Antibody replacements against a YolD-like protein

A tyrosine, the only aromatic residue at this site, sits on a helix rich in acidic and amide side chains, with a loop and a strand nearby. It belongs to our target, a YolD-like family protein from Bacillaceae. Every structure here was predicted, and every verdict on binding was computed from those structures rather than measured.

The target sequence: MQQDRGSIKWTSLMLPEHVDLLRNLWQEDKKTSKPILDPQEIEIINDQLIYAYKQQHSVALTVYKDHAVNDYIGTIIKLDKNTNHVSLQLNKYEEVTVNFKNIISISPK

The starting antibody Fv: VH: QVKLVQSGAEVKKPGASVKVSCKASGYKGKNLKIAWVRQAPGQGLEWIGEIKAEDGVANYAQKFQGRATMTADTSTSTVYMELSSLRSEDTAVYYCARLTRFNNIANVWGQGTTVTVSS VL: DIQMTQSPSSLSASVGDRVTITCQASQDIGIKLNWYQQKPGKAPKLLIYYAQILKSGVPSRFSGSGSGTDYTFTISSLQPEDIATYYCQQNDSLPRTFGGGTKVEIK

Predicted starting complex, target first:
Amino acid sequence: MQQDRGSIKWTSLMLPEHVDLLRNLWQEDKKTSKPILDPQEIEIINDQLIYAYKQQHSVALTVYKDHAVNDYIGTIIKLDKNTNHVSLQLNKYEEVTVNFKNIISISPK
Amino acid sequence: QVKLVQSGAEVKKPGASVKVSCKASGYKGKNLKIAWVRQAPGQGLEWIGEIKAEDGVANYAQKFQGRATMTADTSTSTVYMELSSLRSEDTAVYYCARLTRFNNIANVWGQGTTVTVSS
Amino acid sequence: DIQMTQSPSSLSASVGDRVTITCQASQDIGIKLNWYQQKPGKAPKLLIYYAQILKSGVPSRFSGSGSGTDYTFTISSLQPEDIATYYCQQNDSLPRTFGGGTKVEIK
């Protein structure tokens, strides 16, 4: 069974009292621990976020959330210091908003 | 904050070896990456190689292949660079630099270790 | 190996002058170019990465531009504390390679 207890779980801490059983069935090899970033690495991420936002350059963000890594490519449309959220325009119709704490890397695209 | 502390100055004779240490004080991860760069007196910067401490995989500039050996001790967050068959032209200051995990940006540098090779 | 040709090798300018340093790569490295400042007896200090991104804490008078093979580093208004040697470095391919350096002095 792919019921590896360290991979593919429901977590009671996720999304507002929302449990998604189907998502967990596909996490057979996606169990990863969150990379530990030191303050100086976080500084590099922050520099790039600010620069890309000011220049309206496309970036690739790698985001770790819910034991999964997701990549987003887009243009930063909002840096919200009060909520620590970053919003990306992925294309004409789609936006994504991620918490700054979940960003593990950023690179120019 | 991560700080890189290098071992002290060394004086060596031609033909000997030197091993320089670089300790990442304040580092709490397992993905330490270290580059080694040297600078001969009055000269520019020269990249020697880099190592990922996690798996011990190192890459060397061709000039140093076979003479330079980089190793890591993850339990102490310390990386070592050994240079063998020393010559007078190996006299230099040897720096280590921490590379960021995903972008390989050298944003923290050690204080440098002076190695003098003289007969 | 990617060769980095840096110009000039040295320059002398007055306080307040605009200083320009160039760096040319022997092949396309995109934007993967760093600029370092080194003062005598000190380790190099990263100023700019990805050709144009200013590291936090670096004064805004420093800037970088370019992509592909040609890059420019600029100090918009030279200050006495900017006396140093400046190096470019490509970060695209192993082995990493540095330019020859530019020593900047005040007249």

Numbering runs sequentially along each chain. Antibody residues are marked heavy-chain or light-chain, and unmarked residues are the target's. At the start, CDR-H3 reached D38, E41 and the strand around I106, while CDR-L2 lay along the helix from E43 to that tyrosine, Y51.

Round 1. There was reason to expect that heavy-chain E54L with light-chain Y49I made binding stronger. The CDR-H2 glutamate had no lasting partner, whereas leucine rested against Q27. The framework tyrosine had hydrogen-bonded to D47 and the I44 backbone and leaned on I44 and Q48; isoleucine kept only Q48, to which heavy-chain N103 gained a hydrogen bond. Removing a negative charge near an acidic surface may have helped, but neither replacement was tested alone. Both were carried forward.

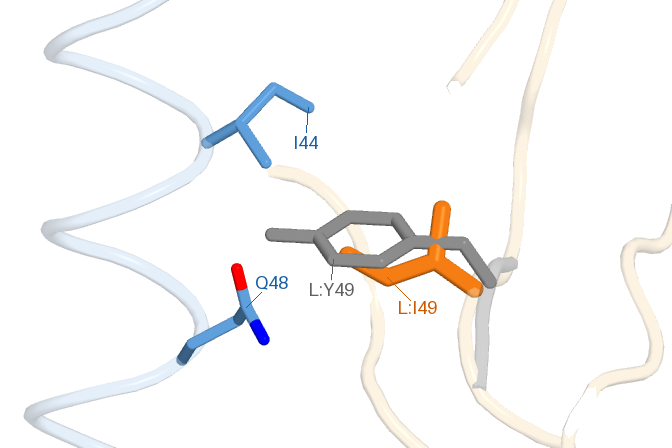
Light-chain Y49I near I44 and Q48, with the old binder overlaid on the new pose, the old side chain gray, the new one orange and target residues blue. In every panel, a dashed line is a polar contact in that particular model; only those that persist from model to model count as bonds in the text.

Round 2. When the binder underwent heavy-chain K28R, its complex was predicted to form as readily as that of the best design so far. Neither basic side chain engaged the target from this CDR-H1 position. The bond from heavy-chain N103 to Q48 disappeared at no evident cost. Lysine stayed.

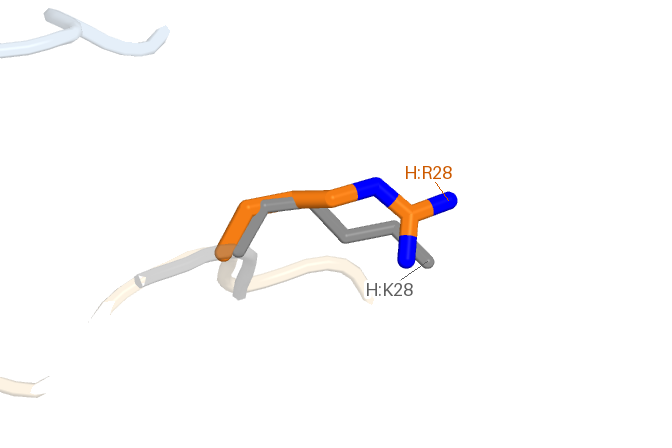
Heavy-chain K28R, with no target residue close enough to draw.

Round 3. The variant with heavy-chain R98Y, light-chain I31M and light-chain L54R sank far below the best design so far in predicted affinity. In CDR-H3, a salt bridge to D38 became a hydrogen bond, and contact with E41 went. Methionine lost the CDR-L1 isoleucine's contact with P108, while light-chain position 54 only grazed D47 either way. Losing the charge pair was a plausible cause, though not an isolated one. None was kept.

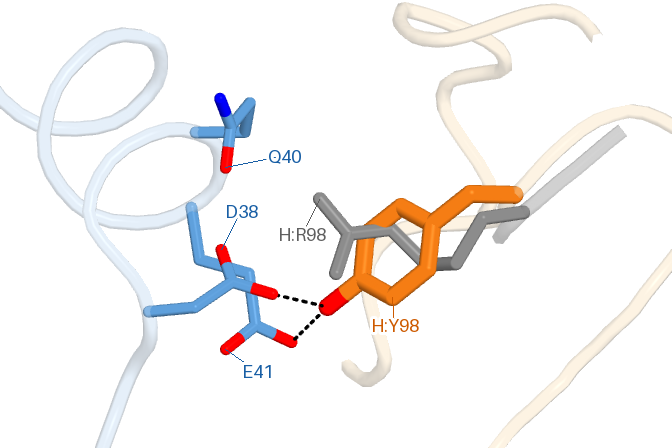
Heavy-chain R98Y with D38, Q40 and E41.

Round 4. With light-chain S56V in place, predicted binding fell. This CDR-L2 position kept its backbone hydrogen bond to D47, but valine could only lean on E43, where serine had donated a hydrogen bond. A hydroxyl probably suited that carboxylate better than methyl groups did, and serine was retained.

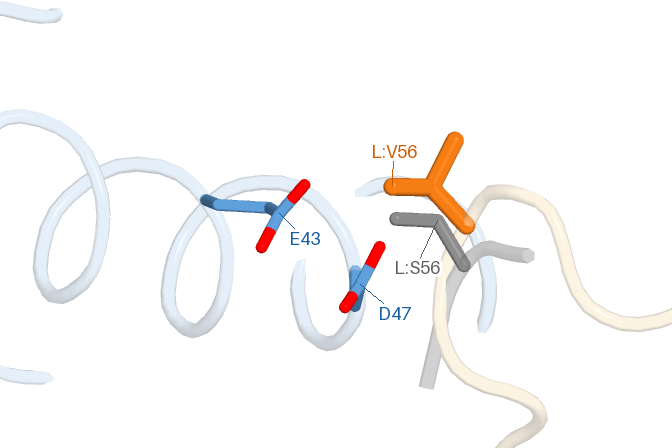
Light-chain S56V with E43 and D47.

Round 5. Heavy-chain F102Y was expected to make binding neither stronger nor weaker. The CDR-H3 phenylalanine had nestled against L21, L25, P35, L37, I104 and S105, and tyrosine held only I104 and S105. Giving up so much hydrophobic contact without penalty suggested that it contributed little. The replacement was not adopted.

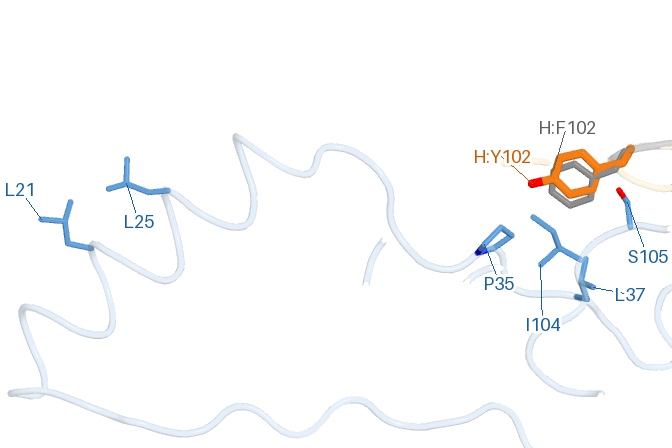
Heavy-chain F102Y with L21, L25, P35, L37, I104 and S105.

Round 6. Given heavy-chain L54Y, heavy-chain N107Y and light-chain K55L, the complex was predicted to form about as readily. Heavy-chain position 54 moved from Q27 to E28. In CDR-H3, heavy-chain Y107 traded asparagine's bond to the Q40 backbone for one to D38, and lay against D38, Q40, E41 and I44. The CDR-L2 leucine gave up lysine's salt bridge to E43. Gains may have offset losses, and the best design so far stood.

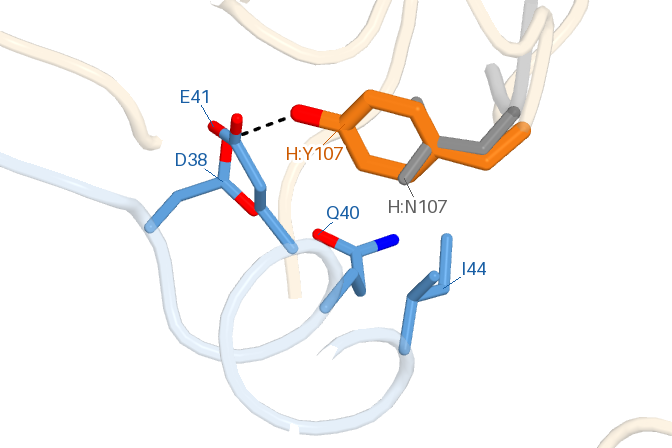
Heavy-chain N107Y with D38, Q40, E41 and I44.

Round 7. The variant carrying heavy-chain Y27M and light-chain Y50K dropped below the best design so far in computed affinity. Heavy-chain position 27 only brushed D38 in either form. In CDR-L2, lysine hydrogen-bonded to Q48 and the I106 backbone but lost the tyrosine's contact with P108, and heavy-chain N103 let go of both Q48 and I106. Lysine may have displaced its neighbour while sacrificing a favorable ring against proline. Both replacements were dropped.

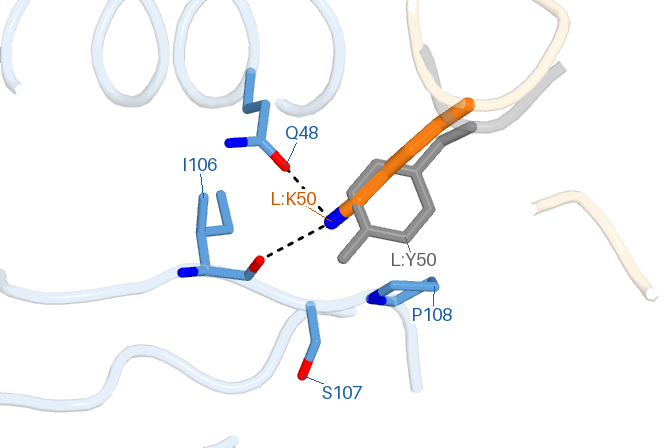
Light-chain Y50K with Q48, I106, S107 and P108.

Round 8. With heavy-chain N31Y and N107G in place, modelled binding fell sharply. The CDR-H1 asparagine had hydrogen-bonded to E28, and the CDR-H3 asparagine had held the Q40 backbone and touched I44. Neither successor found a partner. Heavy-chain V2 also lost its backbone bond to Q40, so a loosened hold there may have mattered, despite a new salt bridge from heavy-chain R98 to E41. Neither was retained.

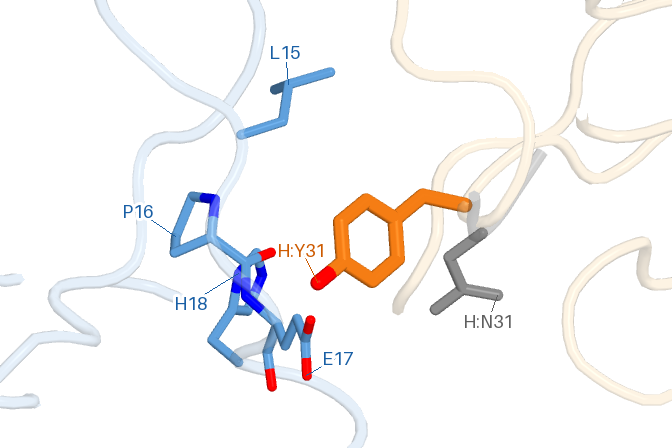
Heavy-chain N31Y near L15, P16, E17 and H18, with the old binder overlaid on the new pose.

Round 9. There was reason to expect that heavy-chain K28R, N31D and K52N together strengthened binding. The arginine still had no partner, the aspartate left E28 and merely skimmed N24, and the CDR-H2 asparagine lost lysine's faint contact with D20 and N24. Heavy-chain N103 also lost its bonds to Q48 and I106. The contacts did not explain the gain, although heavy-chain K28R alone had been neutral. All three entered the best design so far.

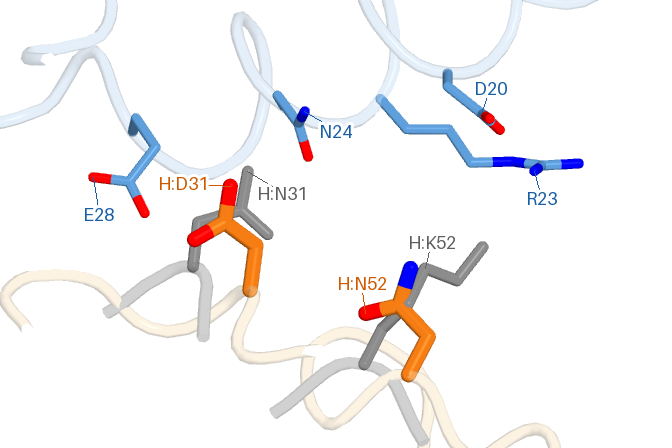
Heavy-chain N31D and K52N with D20, R23, N24 and E28.

Round 10. When the binder underwent heavy-chain L54P and light-chain K55F, its complex was predicted to form far less readily. Proline lost leucine's slight touch on N24. Phenylalanine stayed against I44 but could not pair with E43, and the antibody settled differently, with light-chain I49 leaving Q48. That salt bridge had gone without net harm in round 6, so the ring's bulk or proline's backbone constraint may have contributed. Both were discarded.

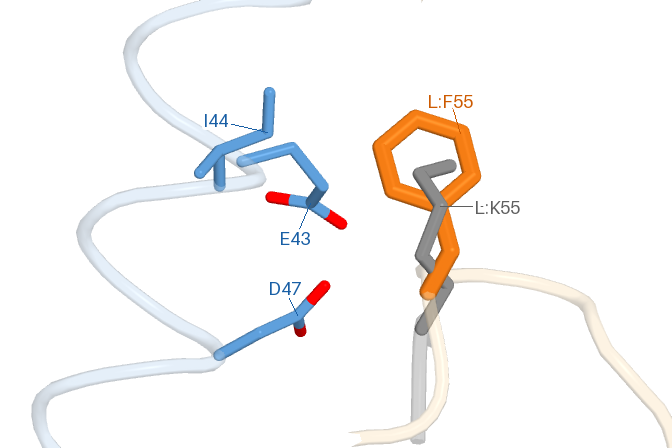
Light-chain K55F with E43, I44 and D47.

Round 11. The variant combining heavy-chain R101V, heavy-chain F102M and light-chain Y50T had a predicted affinity far below the best design so far. In CDR-H3, valine kept the backbone bond to E41 but lost arginine's salt bridge to it and hydrogen bond to the I36 backbone. Methionine touched only S105, threonine reached neither Q48 nor P108, and the binding position changed. The lost arginine and tyrosine seemed the likelier causes, and nothing was carried forward.

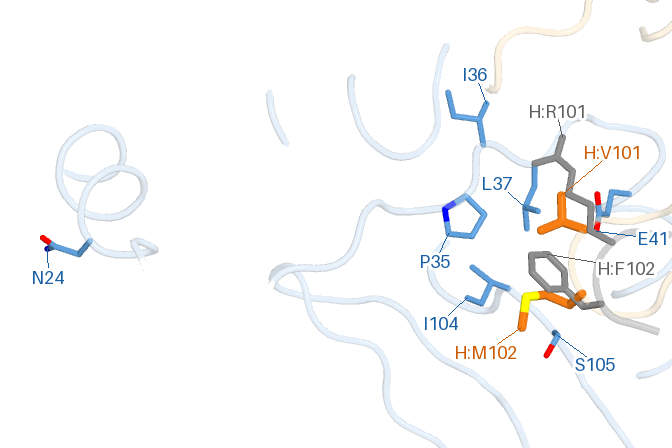
Heavy-chain R101V and F102M with P35, I36, L37, E41, I104 and S105.

Round 12. With heavy-chain T100V, light-chain I49F and light-chain I53L in place, predicted binding stayed level. Although the antibody moved, each kept its partners: E41 for valine, I44 and Q48 for phenylalanine, and D47, Q48 and Y51 for leucine. These positions apparently accepted varied nonpolar shapes. The best design so far was unchanged.

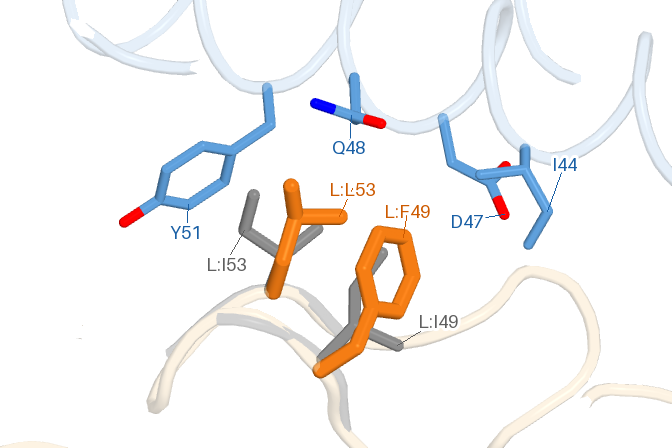
Light-chain I49F and I53L with I44, D47, Q48 and Y51, the old binder overlaid on the new pose.

Round 13. Heavy-chain D31N with N107S was expected to weaken binding. Restoring the CDR-H1 asparagine removed a faint contact with N24 without recovering E28. Serine, probably too short, lost the bond to the Q40 backbone and hardly reached I44. Either that loss or the partial undoing of round 9 could have been responsible, and neither replacement stayed.

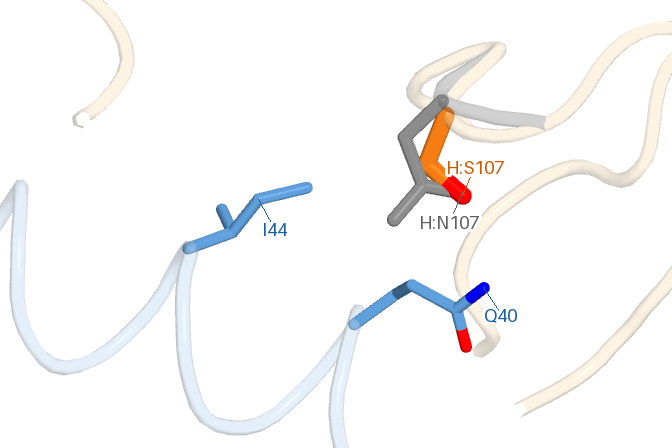
Heavy-chain N107S with Q40 and I44, the old binder overlaid on the new pose.

Round 14. Given heavy-chain Y27F, R98Y and N103V, the complex was predicted to form much less readily. Phenylalanine grazed D38 as its predecessor had, and valine lost asparagine's marginal contact with Q48 and I106. The new tyrosine hydrogen-bonded to D38 and E41 but supplied no salt bridge, and the antibody was repositioned. As in round 3, neutral hydrogen bonding seemed a poor substitute for positive charge. All were set aside.

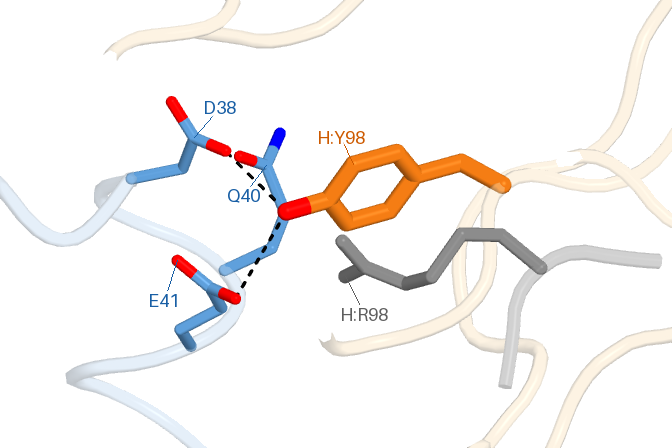
Heavy-chain R98Y with D38, Q40 and E41.

Round 15. The heavy-chain F102G variant's predicted affinity rose above the best design so far. Phenylalanine had rested against L21, I104 and S105, while glycine scarcely met S105. As the antibody resettled, heavy-chain N103 regained the I106 backbone and heavy-chain R28 reached I36, although heavy-chain T100 left E41 and heavy-chain I105 left I44. Removing the ring, or adding flexibility, may have let CDR-H3 sit more comfortably. Glycine was kept.

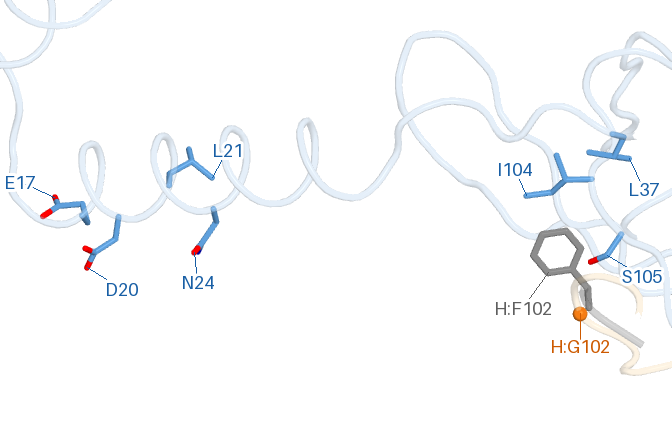
Heavy-chain F102G with L21, L37, I104 and S105.

That design was the best overall, with a confidently modelled interface and far stronger predicted binding than the start. It carried heavy-chain K28R, N31D, K52N, E54L and F102G, plus light-chain Y49I.

Its sequence: VH: QVKLVQSGAEVKKPGASVKVSCKASGYRGKDLKIAWVRQAPGQGLEWIGEINALDGVANYAQKFQGRATMTADTSTSTVYMELSSLRSEDTAVYYCARLTRGNNIANVWGQGTTVTVSS VL: DIQMTQSPSSLSASVGDRVTITCQASQDIGIKLNWYQQKPGKAPKLLIIYAQILKSGVPSRFSGSGSGTDYTFTISSLQPEDIATYYCQQNDSLPRTFGGGTKVEIK

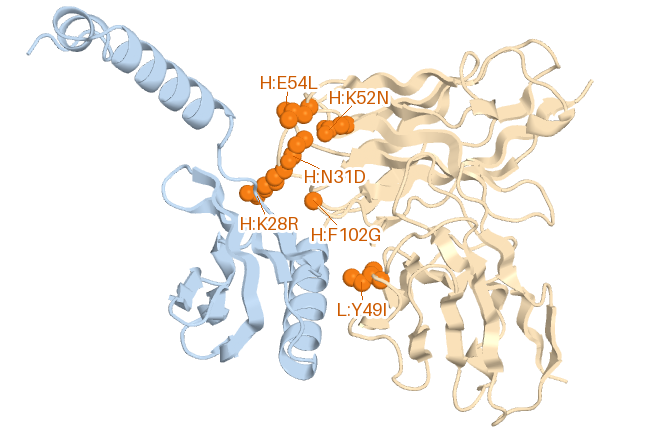
The final complex, with the target pale blue, the binder pale orange and side chains differing from the start as orange spheres.

So what did this target want? The predictions favored positive charge facing D38 and E41, supplied by heavy-chain R98 and R101, though both were only changed alongside other residues. At heavy-chain 107 they favored a side chain able to reach Q40 and I44, such as asparagine or perhaps tyrosine, and at heavy-chain 102, glycine over an aromatic ring.

Along the helix and strand, they favored light-chain Y50 spanning Q48 and P108, nonpolar residues at light-chain 49 and 53, and serine at light-chain 56. Light-chain K55 paired with E43, although a design with leucine there held level. The changes to avoid, on these predictions, were neutralizing those CDR-H3 arginines, shortening heavy-chain 107, removing the ring at light-chain 50 and setting valine beside E43.